A lone aspartate supplies the only acidic side chain in a patch otherwise rich in hydrophobic and basic residues. The patch, built from helices and loops, belongs to our target, the protein component of bacterial ribonuclease P, an enzyme that trims transfer RNA precursors. The binder is a nanobody, with three variable loops (CDR1, CDR2 and CDR3) on a framework.

Target sequence: MAPHNFPKAERIRERQEFTEIFNHARKTHSSHLILFRRSNSRQSARVGITASRKVGIAVVRNRIKRLIREYYRHHKADFISGFDYSLVVKKSFSRLSRSAAEDELKAILAKSLRSKSSIVA

Starting nanobody: QVQLQESGGGLVQAGGSLRLSCAASGNISTLPPSGWYRQAPGKEREFVAAILSGGITTYADSVKGRFTISRDNAKNTVYLQMNSLKPEDTAVYYCASFAKGYWGQGTQVTVSS

In silico complex, binder last:
């Protein structure tokens, strides 16, 4: 069973890393999220979360980040090793129930696999 | 290392069915997220179907309702059940692990009219 943690090594933290991913990653849209996914040279997946002030006040943004981090901790197998995932939260995500938010995360992860370059030799 | 081997391809008449298998071998404790892609002559490789570890599936629009992806974790095998086959489905079908660098060698599917 995979661990239910979110260690430092699995986090995208630096501003320049977010910028690099934004400029060069594959982009997948859903109703409530944008996913930027890019191969990395690491042995694990990494996850970053962007919830701008347009999404809501700090309490709302922190709740969203907590929900997404909790999702990652329990669904690590669906985050492909060797890829960086940057999730940009749309304002409309803040209105979702927990179950609807989790369904949205599952859906955008599955949708991201439709790209021709989802697997690189 | 992980190795992927496709099987089950062949020649079938339009309207028929085939079941493709993709067996994963090597140092595997759990079956990773997996999928099928296909490439027709003169065309780019295109997505067909994928299944995540939690069982969530997604399909290309052109195959929805006709193809079903599934997996057997005990056998480390992913399946693609292809029903109501059309000549347009003719292609080499590749199994893929979404872990970096893992593709099968491909299996030919030919659908005659």
């Amino acid at each position: 069973m995979a661990p239910h943690n979110f260690p430092k090594a699995e986090r995208i933290r630096e501003r320049q890393e977010f910028t690099e991913i934004f400029n060069h990653a594959r982009k997948t849209h859903s109703s409530h999220l944008i996913l930027f996914r890019r191969s990395n040279s690491r042995q694990s997946a990494r996850v970053g979360i962007t919830a701008s002030r347009k999404v809501g006040i700090a309490v709302v943004r922190n709740r969203i980040k907590r929900l997404i981090r909790e999702y990652y901790r329990h669904h690590k197998a669906d985050f492909i090793s060797g890829f960086d995932y940057s999730l940009v939260v749309k304002k409309s995500f803040s209105r979702l129930s927990r179950s609807a938010a989790e369904d949205e995360l599952k859906a955008i992860l599955a949708k991201s696999l439709r790209s021709k370059s989802s697997i690189v030799a | 290392q992980v190795q992927l081997q496709e099987s089950g391809g062949g020649l079938v008449q339009a309207g028929g069915s085939l079941r493709l298998s993709c067996a994963a071998s090597g140092n595997i404790s759990t079956l990773p997220p997996s999928g099928w892609y296909r490439q027709a002559p003169g065309k780019e490789r295109e997505f067909v179907a994928a299944i995540l570890s939690g069982g969530i599936t997604t399909y290309a629009d052109s195959v929805k309702g006709r193809f079903t992806i599934s997996r057997d974790n005990a056998k480390n095998t992913v399946y693609l059940q292809m029903n109501s086959l059309k000549p347009e489905d003719t292609a080499v079908y590749y199994c893929a692990s979404f872990a970096k660098g893992y593709w099968g060698q491909g299996t030919q599917v030919t659908v005659s009219s």

Every structure and outcome here is computed, and nothing about binding has been measured. Residues are numbered sequentially along each chain, without an antibody numbering scheme.

At the start, the binder's CDR2 lies against target Asp78, Lys106, Ala110 and Leu113, while CDR3 reaches target Ile80, Leu113, Ser118 and Ile119. Framework residues also take part: binder Phe47 rests on target Leu113 and Arg114. All changes are in the binder, and each mutant is built from, and compared with, the best design so far.

## Mutant 1: Aromatics in CDR2

What happens if we change leucine 52 to phenylalanine, serine 53 to tyrosine, glycine 54 to tyrosine and alanine 99 to serine?

Prediction: The mutant ranks lower, and the starting design stays. Leu52 had packed against target Asp78, Ala110 and Leu113, with Ser53 hydrogen-bonding to that aspartate. Now no reliable pose emerges. Three consecutive rings may crowd the loop, though no change is tested alone here.

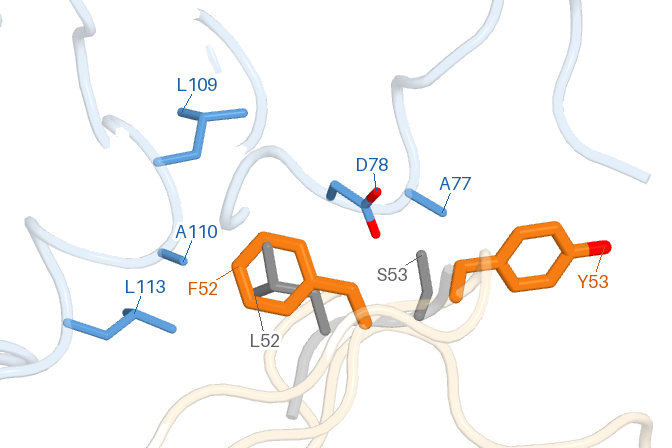
Leucine 52 to phenylalanine and serine 53 to tyrosine near target Asp78 and Leu113, with old side chains gray, new ones orange and target residues blue. The close-ups each come from a single predicted structure, whose polar contacts are dashed; the description keeps to bonds found in a majority of the models.

## Mutant 2: A hydroxyl in CDR3

How does changing phenylalanine 98 to tyrosine affect the design?

Prediction: This is expected to be a stronger binder, and Tyr98 is kept. The ring still packs against target Ile80, Leu113, Ser118 and Ile119, and the residue gains a hydrogen bond to the backbone of Leu113. The hydroxyl probably adds a polar anchor without sacrificing hydrophobic contact.

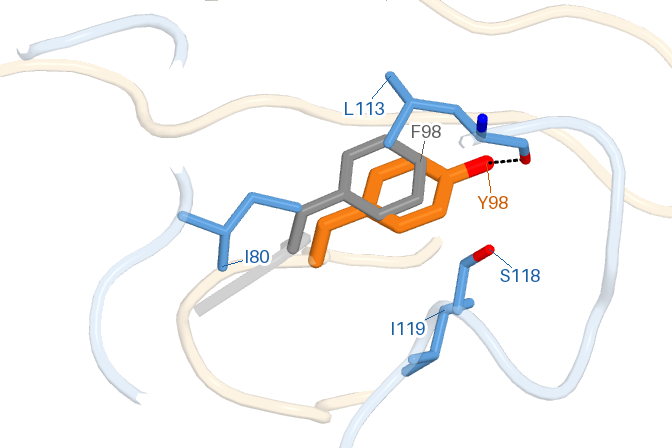
Phenylalanine 98 to tyrosine among target Ile80, Leu113, Ser118 and Ile119.

## Mutant 3: Across two loops

What about serine 53 to leucine, tyrosine 98 to arginine, glycine 101 to serine and tyrosine 102 to isoleucine?

Prediction: The result is far inferior by the score and is dropped. It has no dependable pose. Positions 101 and 102 only grazed the target, so likelier causes are a charge replacing the ring in a hydrophobic spot, or a leucine disturbing Ser53's bonds to target Ala77 and Asp78.

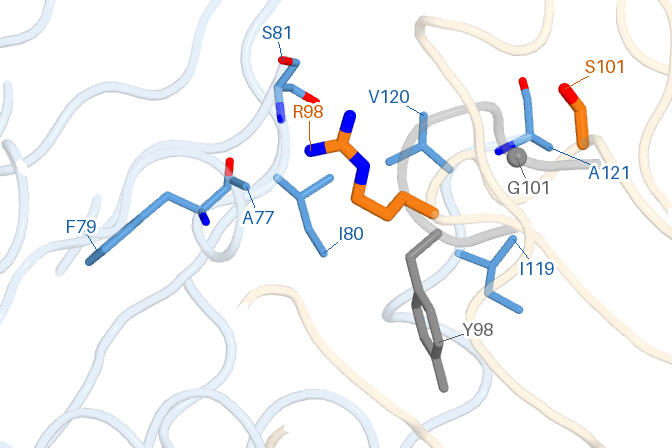
Tyrosine 98 to arginine and glycine 101 to serine, overlaid on the earlier pose near target Ile80, Ile119 and Val120.

## Mutant 4: A charge in CDR1

Does changing proline 32 to arginine matter?

Prediction: It ranks higher, so Arg32 is carried forward. The proline had no steady contact, the arginine merely brushes target Ala77, and binder Tyr37 stops packing on target Ile119. These contacts do not explain the gain.

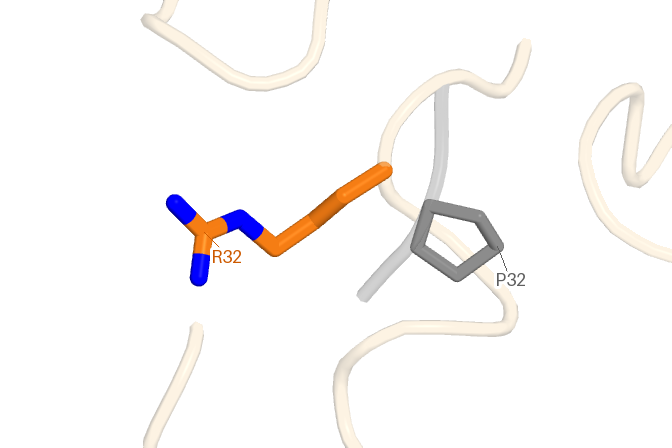
Proline 32 to arginine, with the old binder overlaid on the new pose and no target residue close enough to draw.

## Mutant 5: A ring at 52

What does leucine 52 to phenylalanine do on its own?

Prediction: A much weaker binder is expected, and Leu52 stays. The ring meets the same target residues as the leucine: Asp78, Leu109, Ala110 and Leu113. Next door, however, binder Ser53 loses both hydrogen bonds to target Asp78. The bulkier side chain may displace the loop, a cost that new packing by binder Pro33 and Ser53 does not offset.

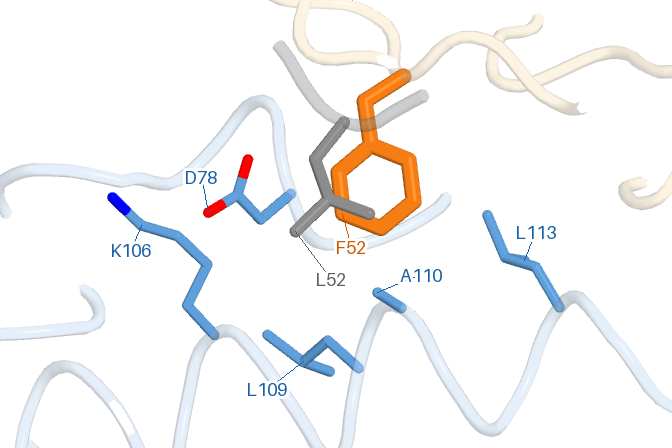
Leucine 52 to phenylalanine beside target Asp78, Leu109, Ala110 and Leu113.

## Mutant 6: A methyl at 98

What follows from changing tyrosine 98 to alanine?

Prediction: This mutant ranks far lower and is set aside. Alanine still touches target Ile80 and Ile119, but gives up Ser118 and Leu113, including the hydrogen bond. Binder Tyr37 also loses its bond to the backbone of target Leu113. A methyl group seems too small to bridge this patch.

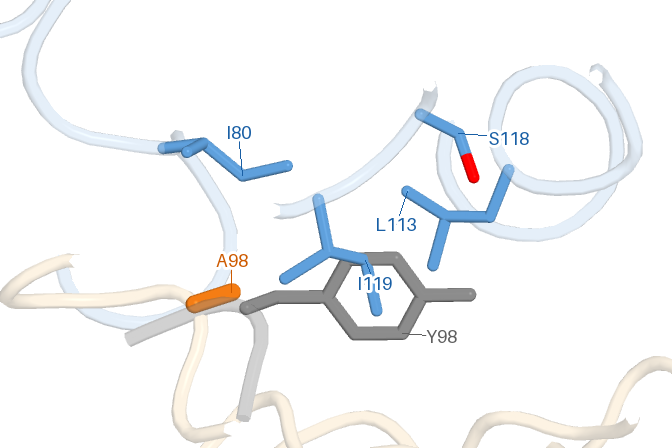
Tyrosine 98 to alanine facing target Ile80, Leu113, Ser118 and Ile119.

## Mutant 7: A side chain at 54

How does the design respond to changing glycine 54 to threonine?

Prediction: The mutant is superior by the score and becomes the best design so far. Glycine made no steady contact, whereas threonine packs against target His75 and Lys106. A short, branched side chain appears to fill unused space at the edge of the site.

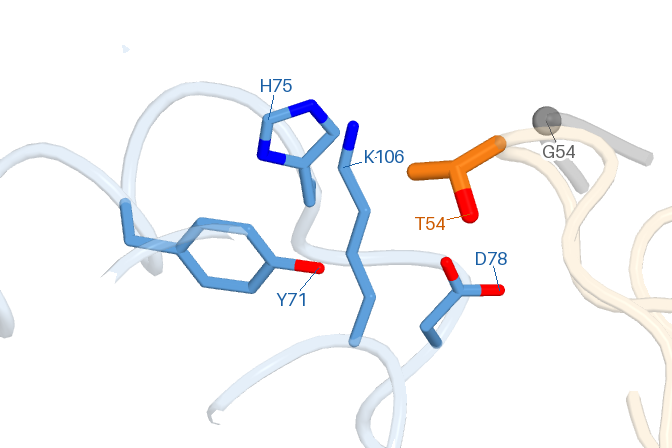
Glycine 54 to threonine near target Tyr71, His75, Asp78 and Lys106.

## Mutant 8: Larger residues in CDR1 and CDR2

What if we combine proline 33 to histidine, serine 53 to asparagine, threonine 54 to lysine and isoleucine 56 to tryptophan?

Prediction: The combination ranks much lower and is discarded. Trp56 extends from target Lys106 to Ala110 and Leu113, but its neighbors give up ground. Asn53 loses the bonds to target Asp78, Lys54 trades target His75 and Lys106 for Ala77, and His33 lets go of target Leu113. The larger residues probably shift the fit, though their effects cannot be separated.

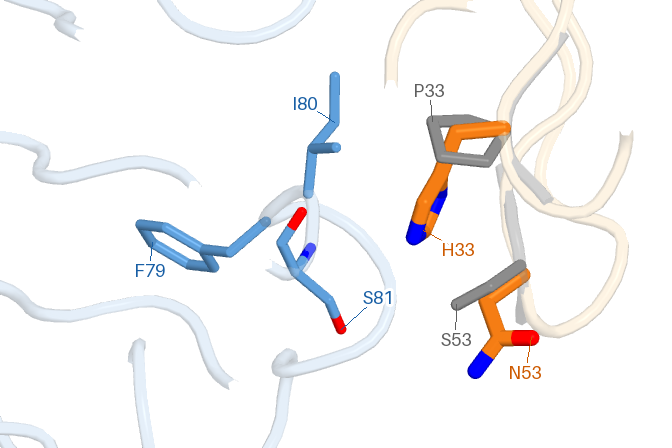
Proline 33 to histidine and serine 53 to asparagine near target Phe79, Ile80 and Ser81, with the old binder overlaid on the new pose.

## Mutant 9: A ring at 97

What comes of changing serine 97 to tyrosine?

Prediction: We expect a weaker binder, so Ser97 remains. Either residue only skims target Ile119, leaving the ring with little to pack against. Contacts shift around binder Pro33 and Tyr37, but offer no clear reason for the decline.

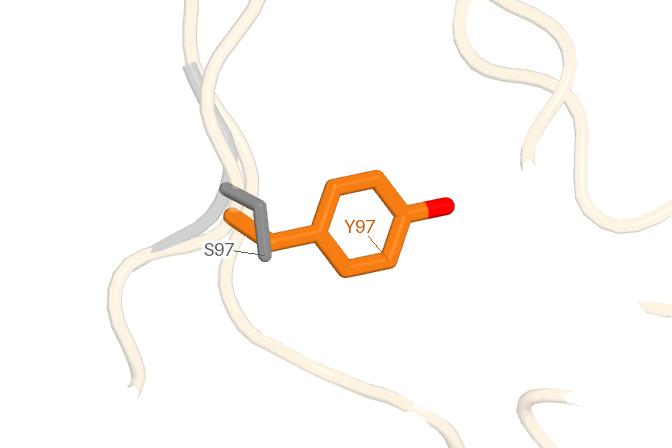
Serine 97 to tyrosine, with no target residue near enough to show.

## Mutant 10: Proline in CDR2

How does leucine 52 to proline fare?

Prediction: It is far inferior by the score and is not kept. Leucine's contacts with target Asp78, Leu109, Ala110 and Leu113 give way to an uncertain pose. Proline is shorter and restricts the backbone, so it may spoil both the packing and the loop's shape.

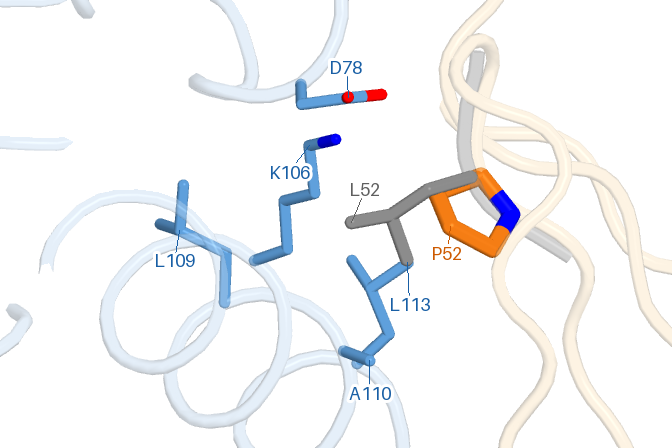
Leucine 52 to proline, overlaid on the earlier pose beside target Asp78, Leu109, Ala110 and Leu113.

## Mutant 11: Redistributing bulk

What is the effect of leucine 52 to glycine, threonine 54 to tyrosine, serine 97 to leucine and tyrosine 98 to isoleucine?

Prediction: The ranking falls sharply, and none of these changes is retained. The binder cannot be placed with confidence. Leu52 and Tyr98 both packed on target Leu113, so replacing them together is a plausible cause, although the other changes may contribute.

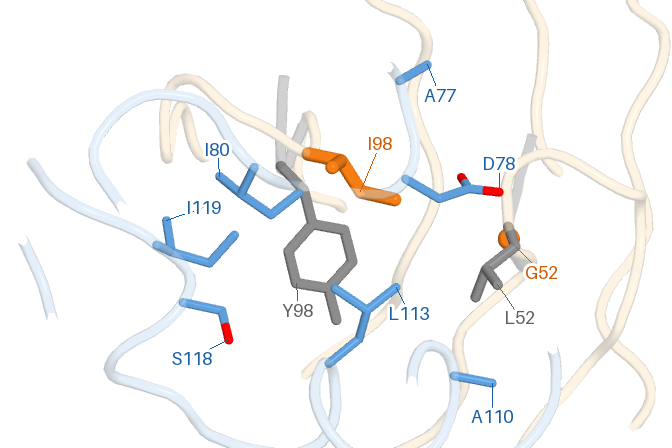
Tyrosine 98 to isoleucine and leucine 52 to glycine, overlaid on the earlier pose near target Asp78, Ile80, Leu113 and Ile119.

## Mutant 12: All three loops

Where do serine 29 to proline, arginine 32 to proline, threonine 54 to glycine and tyrosine 98 to phenylalanine leave us?

Prediction: This mutant is expected to bind much more weakly and is dropped. Phe98 keeps its packing but loses the bond to target Leu113, as does binder Tyr37. Gly54 no longer reaches target His75 or Lys106, and neither proline makes steady contact. Three of the changes undo earlier gains, which probably accounts for the fall.

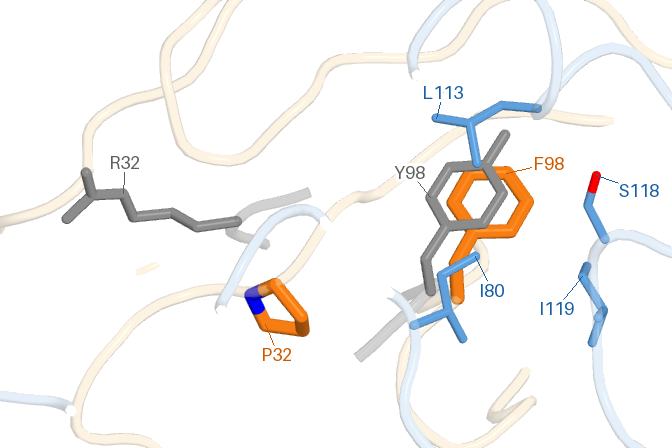
Tyrosine 98 to phenylalanine and arginine 32 to proline, with target Ile80, Leu113, Ser118 and Ile119.

## Mutant 13: Leucine in CDR1

What happens when we change proline 33 to leucine?

Prediction: The design ranks lower, and Pro33 stays. Leucine keeps the contact with target Leu113 but swaps target Ile80 for Asp78. Exchanging a hydrophobic partner for a charged one may be a poor trade, and proline's rigidity may also matter.

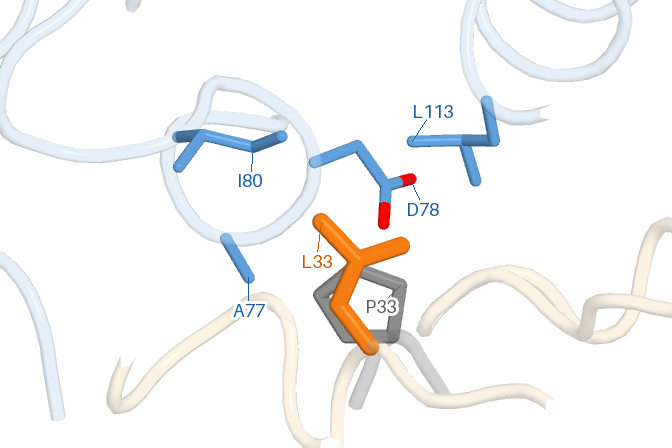
Proline 33 to leucine near target Ala77, Asp78, Ile80 and Leu113.

## Mutant 14: Three valines and a phenylalanine

What about threonine 30 to valine, threonine 54 to valine, isoleucine 56 to valine and tyrosine 102 to phenylalanine?

Prediction: The mutant is superior by the score, and all four changes are carried forward. Val54 keeps the packing on target His75 and Lys106 and adds a backbone hydrogen bond to Asp78, while binder Ser53 loses its side-chain bond to that aspartate. Val56 still touches target Lys106, now joined by binder Leu52. Positions 30 and 102 make little or no contact. CDR2 may sit more snugly, but no single change can take the credit.

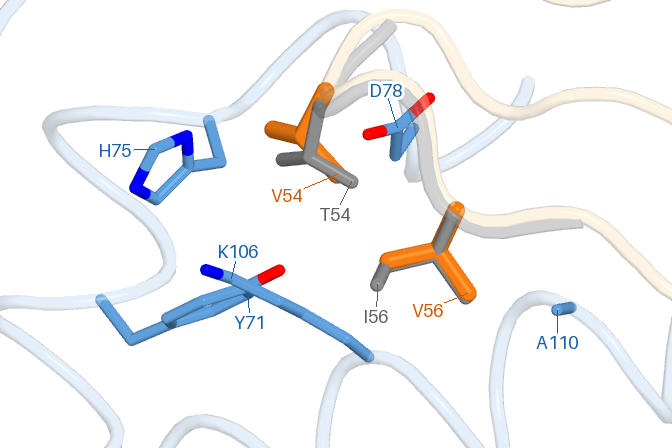
Threonine 54 to valine and isoleucine 56 to valine near target His75, Asp78 and Lys106.

## Mutant 15: A hydroxyl at 102

Does changing phenylalanine 102 to tyrosine make a difference?

Prediction: The ranking is essentially unchanged, and Phe102 stays. Phenylalanine grazes target Ile119, while tyrosine makes no steady contact. This suggests that the previous gain came from among the valine changes.

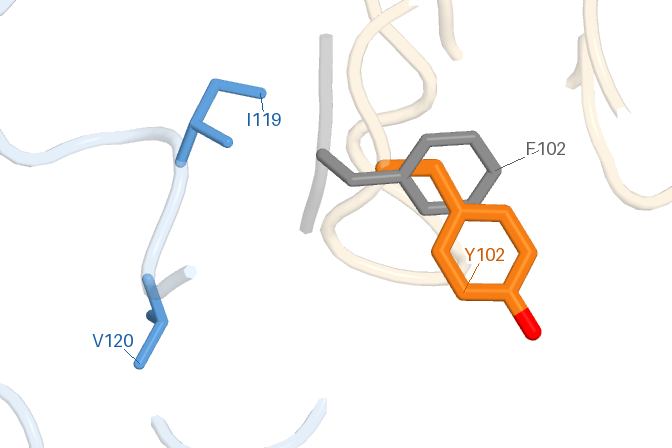
Phenylalanine 102 to tyrosine near target Ile119 and Val120.

## Mutant 16: Three charges and a ring

How do proline 33 to glutamate, leucine 52 to phenylalanine, threonine 58 to aspartate and glycine 101 to lysine work together?

Prediction: A far weaker binder is expected, so the set is rejected. No convincing pose is found. Thr58 had packed on target Ala110 and hydrogen-bonded to Arg114. Aspartate might seem a natural partner for that arginine, but it arrives alongside Phe52, already costly alone, so its own effect is unknown.

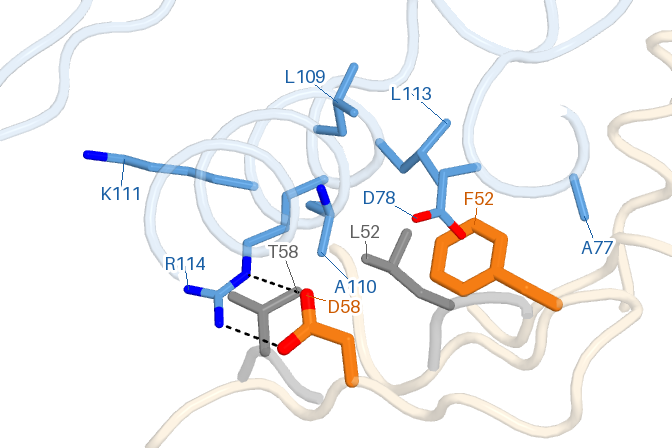
Leucine 52 to phenylalanine and threonine 58 to aspartate near target Asp78, Ala110, Leu113 and Arg114.

## Mutant 17: Nonpolar replacements

What results from leucine 31 to glycine, valine 54 to leucine, threonine 58 to isoleucine and tyrosine 98 to phenylalanine?

Prediction: This mutant ranks far lower and is not adopted. Its pose is unresolved. The changes remove the hydroxyls of Thr58 and Tyr98, residues that had bonded to target Arg114 and Leu113. That loss may matter, as may extra bulk at 54 or a looser CDR1.

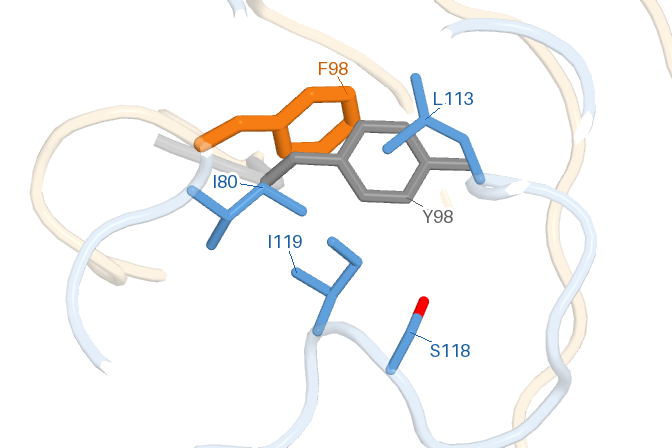
Tyrosine 98 to phenylalanine with target Ile80, Leu113, Ser118 and Ile119.

## What this target wants

Mutant 14 is the best design overall. It ranks far higher than the start, has a confidently predicted interface, and carries Val30, Arg32, Val54, Val56, Tyr98 and Phe102.

Final nanobody: QVQLQESGGGLVQAGGSLRLSCAASGNISVLRPSGWYRQAPGKEREFVAAILSVGVTTYADSVKGRFTISRDNAKNTVYLQMNSLKPEDTAVYYCASYAKGFWGQGTQVTVSS

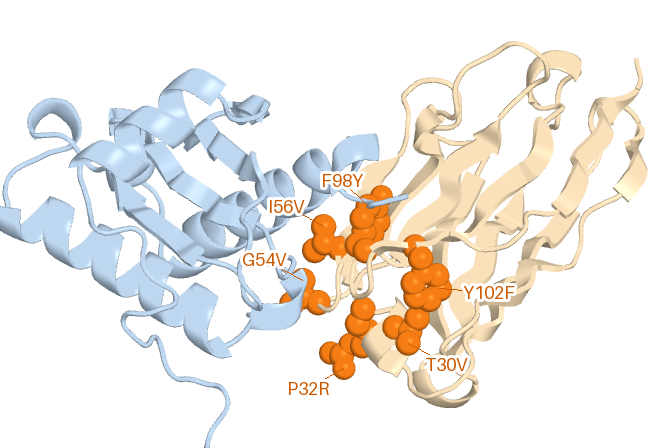
The final complex, with the target pale blue, the binder pale orange and side chains that differ from the start as orange spheres.

The predictions favor a binder that surrounds target Leu113 with hydrophobic side chains and hydrogen-bonds to its backbone. Tyrosine at binder position 98 does both, while also covering target Ile80 and Ile119. Leucine is preferred at 52, and proline over leucine at 33. Framework Tyr37, Phe47 and Trp103 extend the interface, though they were never varied.

In CDR2, the predictions favor compact residues. Ser53 and Val54 offer backbone hydrogen bonds to target Asp78, and a small branched side chain at 54 reaches target His75 and Lys106. Binder Thr58 links target Ala110 and Arg114. Away from the center, Arg32 is favored for unclear reasons, and position 102 accepts phenylalanine or tyrosine.

The predictions argue against phenylalanine or proline at 52, trimming 98 to alanine or removing its hydroxyl, and tyrosine at 97. Several bulky CDR2 replacements at once also look best avoided, although that evidence comes from combined changes.